# Designing a helical minibinder against a hemerythrin-like protein

How does a small protein grip a surface that is part oily and part charged? This site on a hemerythrin-like domain-containing protein from Sphingomonas is largely helical, with a tryptophan, alanines and leucines lying among arginines and glutamines. A binder has to cover nonpolar surface while leaving the polar groups with partners or access to water.

Target sequence: MLHRDRLSEEHKAIEAVAAGLLGLCATRPLDPGAVARARWQLSRLLLAHLATEDQLLYPLLERDPSPEVANLSRRMQAQMGGLADAFKAYMRDWDGTALAADPDGFVHATRAVLAALGQRIRQEESQLYRHIPPPSAPRTVDAAPRRA

Starting binder sequence: SELEELEEDAEENLEEFKEDLKEILEIKEDLDDDKDDIKKYFDSLIDSFYDFMLKQFEVIVIIFNQ

Modelled complex:
């Protein structure tokens, strides 16, 4: 089920990896193994998170009985729904060869895509996530999450 | 070796990604929605992620074989 706390914890994990990648981008020469590990982890966490939002969360909230919630969700999807495709393009365009050939271009592109990610996270946390319905009570086996 | 550790990290990220997407599919199935398009999309995501890892790994292997 969709849980607001789980989605917010995913945001925190994504932001931690993004901060690590930005730290690597501040060094010269770039460490290609460390950058690769950070980008693999970021890609996994982010693409899975965006898949959850795009396939489960946004469709749920776009069908919300409140027209205000449904309209908000549609506007946010229209404004930010392209992030998964933009991130995939970023990963494709900046393979290891491109990174080695143009490290400054890589750093610029990384900062740009992470800025877009940060904006999506801030808007979701401040405007969208408060509308996520609480989890259903009938699933008693799942009724005692020990952490968020 | 360091290269073996990088290979293990890459494989772990791929398997965790597959597990994350499988969980989403299970939730969709519980909602009784048509999931054929989502399965195709997830297969494409896995392929893109795998290709990305391979292309980054190729450059790392060249550096370690110097």
């Amino acid at each position: 089920m969709l849980h607001r706390d789980r989605l917010s914890e995913e945001h925190k994990a994504i932001e931690a990896v993004a901060a690590g990648l930005l730290g690597l981008c501040a060094t010269r020469p770039l460490d290609p193994g460390a950058v690769a590990r950070a980008r693999w982890q970021l890609s996994r966490l982010l693409l899975a998170h965006l898949a959850t939002e795009d396939q489960l969360l946004y469709p749920l909230l776009e069908r919300d009985p409140s027209p205000e919630v449904a309209n908000l969700s549609r506007r946010m999807q229209a404004q930010m729904g392209g992030l998964a495709d933009a991130f995939k393009a970023y990963m494709r365009d900046w393979d290891g060869t491109a990174l080695a050939a143009d490290p400054d271009g890589f750093v610029h592109a990384t900062r740009a895509v992470l800025a877009a990610l940060g904006q999506r996270i801030r808007q979701e946390e401040s405007q969208l996530y408060r509308h996520i319905p609480p989890p259903s009570a009938p699933r008693t086996v799942d009724a005692a999450p020990r952490r968020a | 070796s360091e290269l073996e550790e990088l290979e293990e990290d890459a494989e772990e990220n791929l398997e965790e990604f597959k597990e994350d997407l499988k969980e989403i599919l299970e939730i969709k199935e519980d909602l009784d929605d048509d999931k054929d398009d989502i399965k195709k999309y997830f297969d494409s995501l896995i392929d893109s992620f795998y290709d990305f890892m391979l292309k980054q790994f190729e450059v790392i292997v060249i550096i370690f074989n110097q």

Every structure here is a model, and every gain, loss or lack of change is computed rather than measured.

The 66-residue binder uses two helices. On the first, D9 pairs with target R37, E16 and D20 pair with target R44, and F17 and I24 cover nonpolar surface. On the second, F49, F52, M53 and F57 gather around target W40. Each mutant is compared with the parent sequence, meaning the best design up to that point.

## F42Y

Binder F42, in the second helix, rests against target A51 and Q55. Tyrosine adds a hydroxyl to its ring, and predicted binding is reduced. Y42 loses A51 and only grazes Q55, which binder Y41 now contacts. The hydroxyl may be hard to accommodate without displacing the ring. The parent sequence keeps F42.

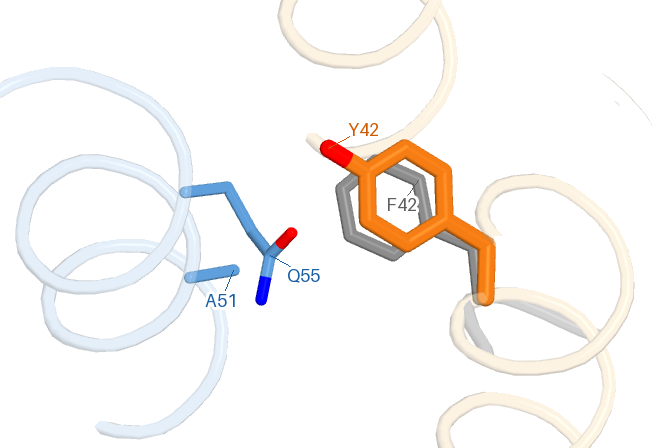
Binder mutation F42Y, with the old side chain in gray, the new one in orange, and target A51 and Q55 in blue. Throughout, dashed lines are the polar contacts of just the one model drawn; only those that persist from model to model count as bonds in the text.

## L6S

Early in the first helix, binder L6 lies against target G33 and R37. The serine mutant ranks worse and is set aside. S6 only brushes target R37 and W40. Among other shifts, the salt bridge from binder D9 to R37 disappears, and binder F52 leaves target R39 and W40. Serine is probably too small and polar to replace leucine's nonpolar fit.

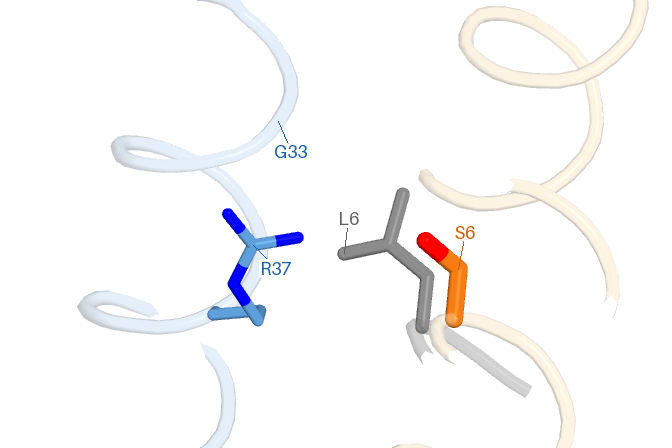
Binder mutation L6S beside target G33 and R37.

## F17E

Binder F17, midway along the first helix, covers target R44, L47 and A48. Replacing it with glutamate is predicted to be severely damaging, so F17 stays. The mutant cannot be placed reliably on the target, leaving its contacts unknown. A likely cause is that a charge, which is costly to remove from water, replaces a ring suited to leucine, alanine and the hydrocarbon stem of arginine.

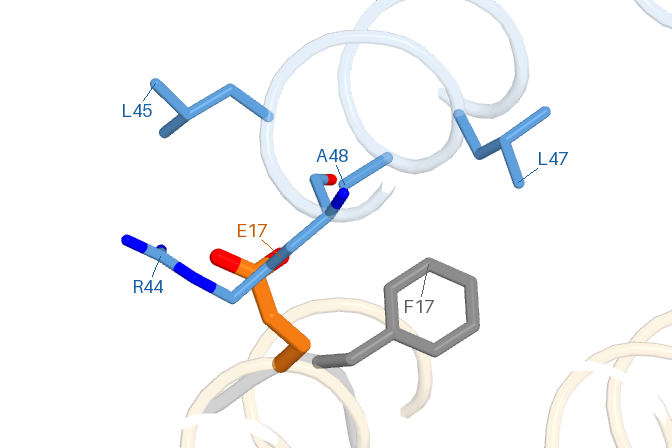
The F17E mutant laid onto the pose of the parent sequence, with target R44, L45, L47 and A48.

## F52V

In the second helix, binder F52 spans target R39, W40 and M91. Valine here gives a predicted loss and is not kept. V52 retains only M91; elsewhere, binder F42 loses target Q55 and binder I24 gains target A48. The short, branched side chain apparently cannot reach across the patch that the ring covers.

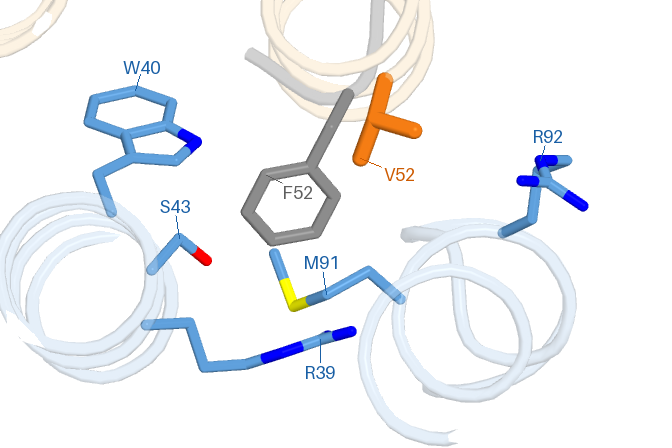
Binder mutation F52V among target R39, W40, S43, M91 and R92.

## L6H

Histidine replaces binder L6, the leucine against target G33 and R37. The mutant is a poorer predicted binder, and leucine remains. H6 keeps both contacts and even hydrogen-bonds to R37, so its own contacts do not explain the result. Rearrangements nearby may matter: binder Q56 trades its hydrogen bond to target W40 for one to the backbone of target W94, and binder I60 moves from target P32 to W40.

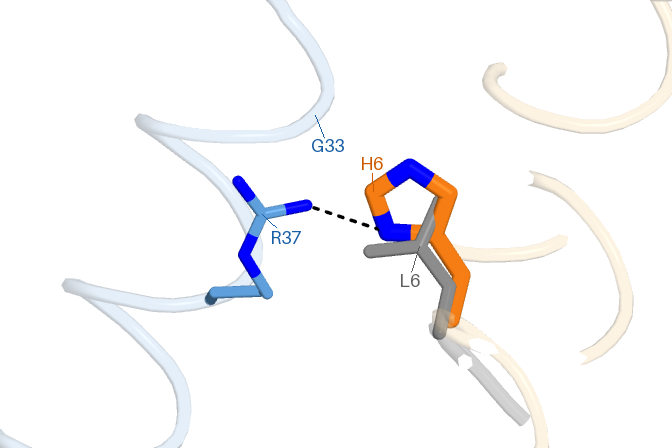
Binder mutation L6H with target G33 and R37.

## L6E

Glutamate puts a negative charge where binder L6 meets target G33 and R37. Predicted binding is reduced, and the mutation is dropped. E6 forms a salt bridge with R37 but gives up leucine's packing, while binder F52 loses its contact with target W40 and binder Q56 its hydrogen bond there. The new ion pair seems not to repay the lost fit.

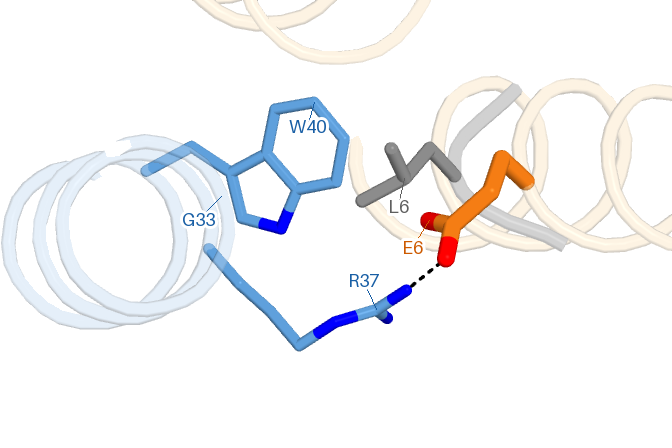
Binder mutation L6E near target G33, R37 and W40.

## F49Y

Binder F49, in the second helix, sits against target W40, S43 and R44. With tyrosine in its place, predicted binding is improved, and F49Y enters the parent sequence. Y49 keeps those contacts and adds a hydrogen bond to the W40 backbone; binder Q56 also reaches target R39. Unlike the hydroxyl introduced at binder position 42, this one finds a partner without sacrificing ring contacts, which plausibly explains the gain.

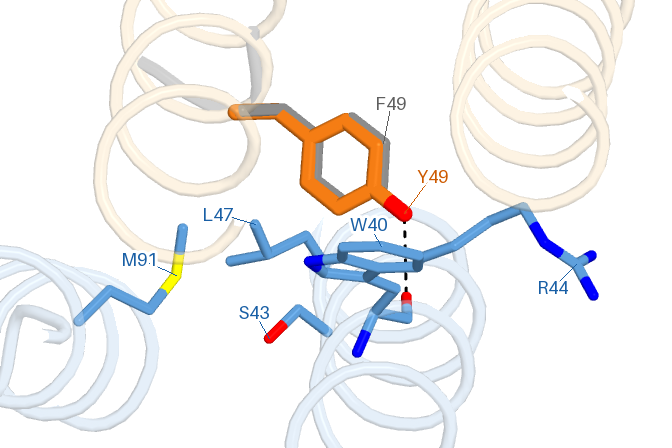
Binder mutation F49Y with target W40, S43, R44, L47 and M91.

## I60L

Toward the end of the second helix, binder I60 touches target P32. Exchanging it for its isomer leucine is predicted to be advantageous. L60 reaches both P32 and target W40, although binder Q56 loses target A36 and R39. Leucine branches farther from the backbone, which may help it reach the tryptophan and generally suits a helix. The parent sequence now carries F49Y + I60L.

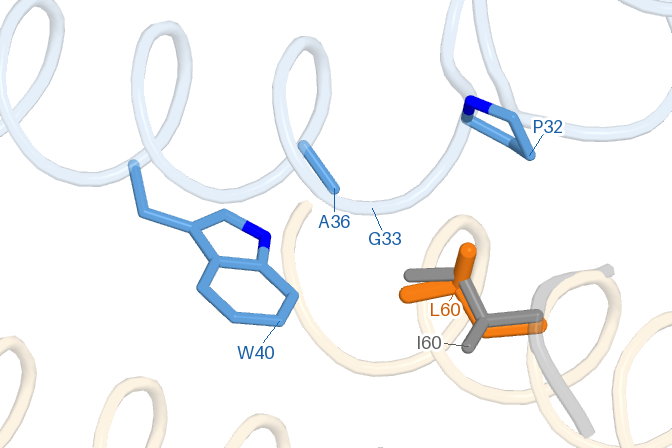
Binder mutation I60L beside target P32, G33, A36 and W40.

## M53L

Binder M53, also in the second helix, leans on target W40. Leucine leaves predicted binding essentially unchanged. L53 still touches W40, suggesting that either nonpolar side chain serves. Binder I38 loses target Q55, and a backbone hydrogen bond between binder K55 and target G96 disappears, without evident cost. The parent sequence retains methionine.

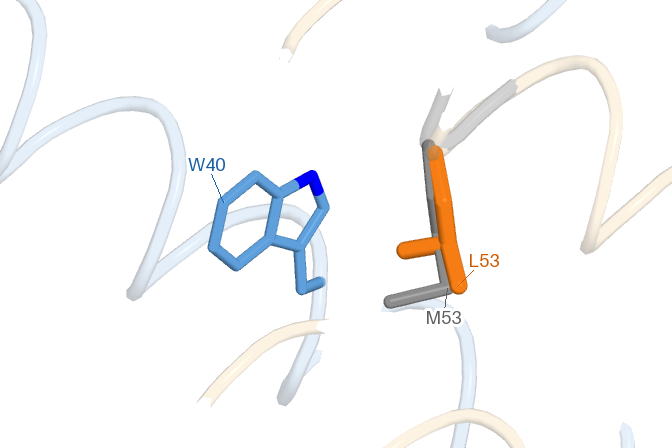
Binder mutation M53L next to target W40.

## I38A

Binder I38, early in the second helix, contacts target Q55. Trimming it to alanine produces a large predicted loss, so I38 stays. A38 scarcely reaches Q55, and the binder shifts. Its L6 leaves target G33, R37 and W40, while like charges approach: binder E23 near target E10, and binder K35 near target R63. A new hydrogen bond from binder E16 to W40 does not compensate. Isoleucine may help brace the helices in their docking arrangement.

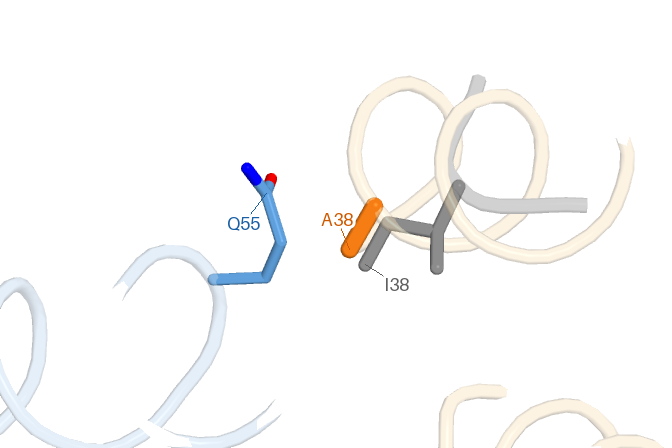
Binder mutation I38A beside target Q55.

## N13Q

In the first helix, binder N13 touches target W40 and R44 and hydrogen-bonds to the arginine. Glutamine, one methylene longer, is predicted to be tolerated, with no gain. Q13 packs against target Q41 instead but preserves the hydrogen bond to R44, which may be why the amides are interchangeable. N13 is retained.

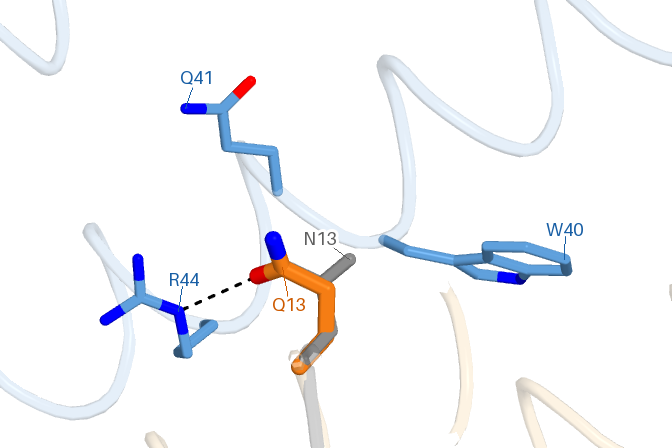
Binder mutation N13Q with target W40, Q41 and R44.

## L60P

Proline replaces binder L60, which bridges target P32 and W40. This mutant ranks far worse and is discarded. P60 makes no lasting target contact, and binder I63 also loses P32. Proline lacks the backbone amide hydrogen that a helix needs, so it probably distorts the end of the second helix as well as removing leucine's contacts.

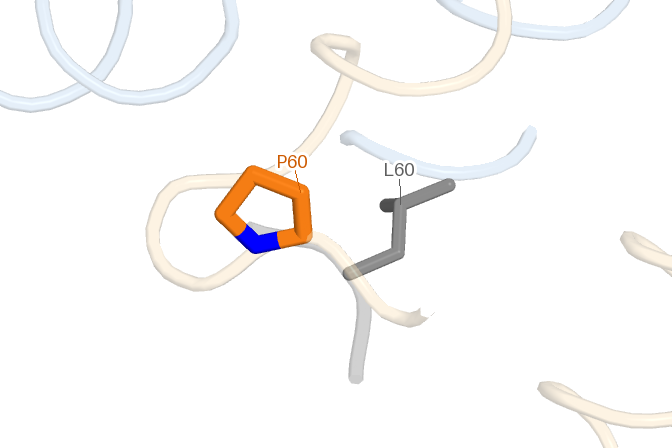
Binder mutation L60P, with the previous binder laid onto the new pose and no target residue close enough to draw.

## I27E

Binder I27, late in the first helix, lies against target L56. With glutamate here, predicted binding is about the same. E27 still touches L56 and forms a salt bridge with target R6, but binder E23 loses its own bridge to that arginine. One ion pair appears simply to replace another. The parent sequence keeps I27.

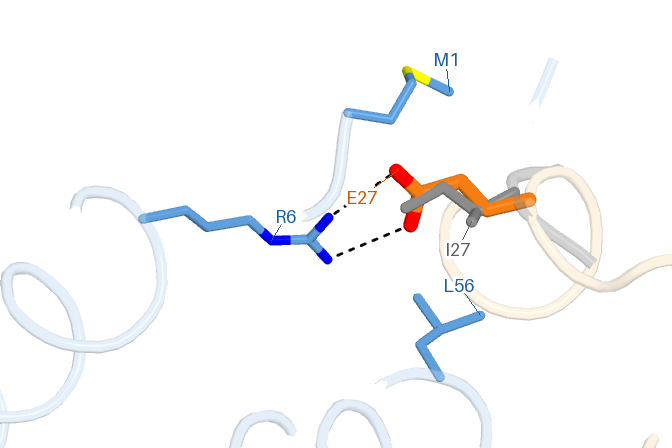
Binder mutation I27E near target M1, R6 and L56.

## L31E

Binder L31, at the end of the first helix, has no persistent contact with the target. The glutamate mutant ranks about level with the parent sequence and is not adopted. E31 likewise finds no steady target partner, and its charge can presumably remain in water.

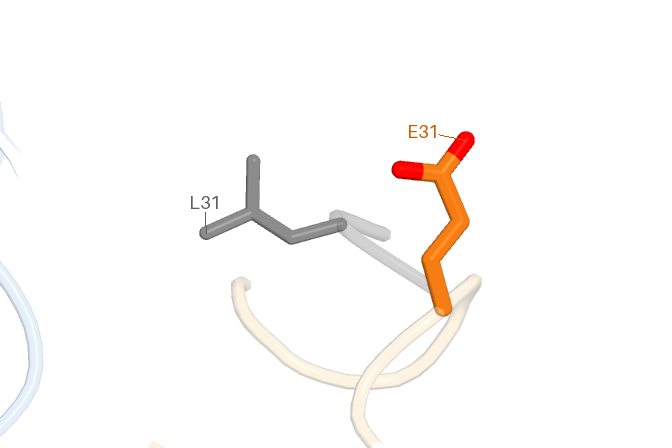
Binder mutation L31E, with the previous binder superimposed on the new pose and no target residue within drawing range.

## E23F

Binder E23, in the first helix, forms a salt bridge with target R6. Substituting phenylalanine is predicted to be roughly neutral, and E23 stays. F23 only skims target M1 and R6. The lost bridge probably contributes little, as is common for ion pairs at an interface edge, where water competes for both charges.

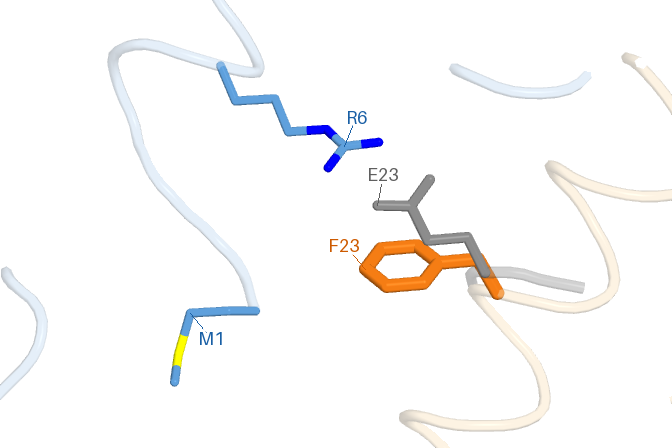
Binder mutation E23F beside target M1 and R6.

## L6Y

In the current parent sequence, binder L6 touches target G33, R37 and W40. Tyrosine makes a poorer predicted binder and is not carried forward. Y6 touches the same residues, so the contacts offer no clear explanation. The backbone bond from binder K55 to target G96 is lost, but that also happens in neutral mutants. Taken with serine, histidine and glutamate, the result suggests a preference for leucine's aliphatic shape.

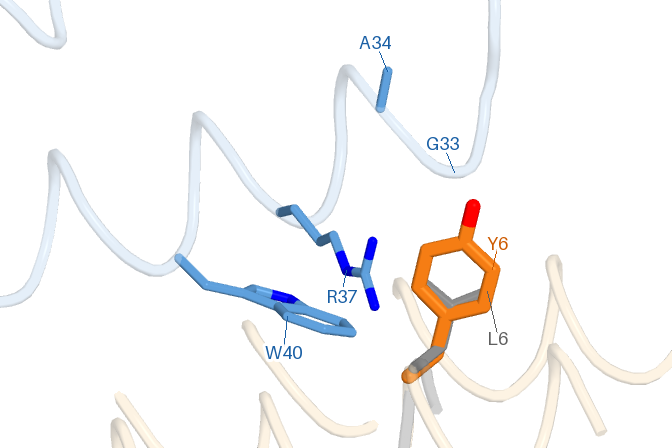
Binder mutation L6Y with target G33, A34, R37 and W40.

## D32N

Binder D32 lies in the loop between the helices, without a stable target contact. Asparagine removes its charge while keeping a similar shape, and predicted binding is effectively unchanged. N32 also has no regular target partner, so the charge seems unimportant to the interface. The parent sequence keeps aspartate.

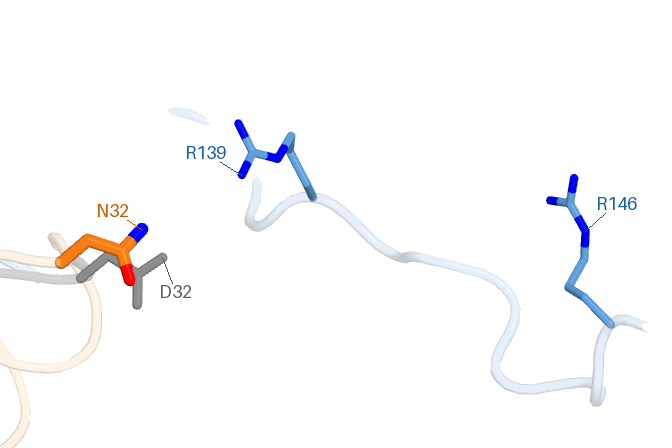
Binder mutation D32N with target R139 and R146.

## E5Q

Binder E5, near the start of the first helix, makes only glancing contact with target R37. Glutamine brings neither a clear predicted gain nor a loss, and E5 remains. Q5 touches the arginine just as lightly, suggesting that the original charge does little for this contact.

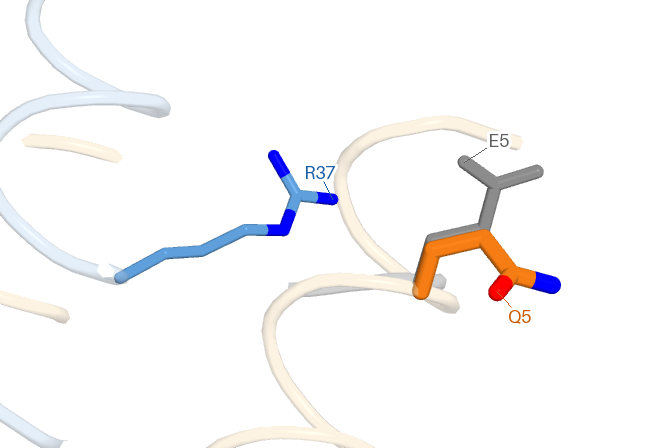
Binder mutation E5Q beside target R37.

## The resulting design: F49Y + I60L

The best design overall carries F49Y + I60L, each of which improves predicted binding when introduced. It ranks far better than the starting binder, and its interface is modelled with confidence.

Final binder sequence: SELEELEEDAEENLEEFKEDLKEILEIKEDLDDDKDDIKKYFDSLIDSYYDFMLKQFEVLVIIFNQ

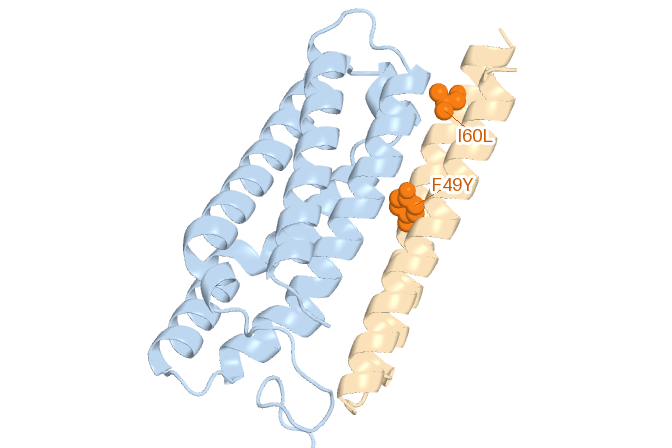
The whole final complex, with the target in pale blue, the binder in pale orange, and the side chains changed by F49Y + I60L as orange spheres.

## What this target wants from a binder

The predictions favor close nonpolar coverage of target W40 and the helical surface beside it. On the binder, that means phenylalanine at 17 and 52, leucine at 6 and 60, and methionine or leucine at 53. Position 49 favors tyrosine, whose hydroxyl can reach the target backbone. Near target Q55, the preferred binder residues are a bulky aliphatic isoleucine at 38 and a ring without a hydroxyl at 42.

Around this core, binder D9, E16 and D20 pair with target R37 and R44, although no mutant tests them directly. Either amide suits binder position 13, and positions 5, 23, 27, 31 and 32 each tolerate the charge change tried.

The predictions argue against a charge in place of the binder's F17, smaller side chains at 38 or 52, proline at 60, and polar or aromatic replacements at 6. They favor an added polar interaction when the nonpolar fit around it is preserved.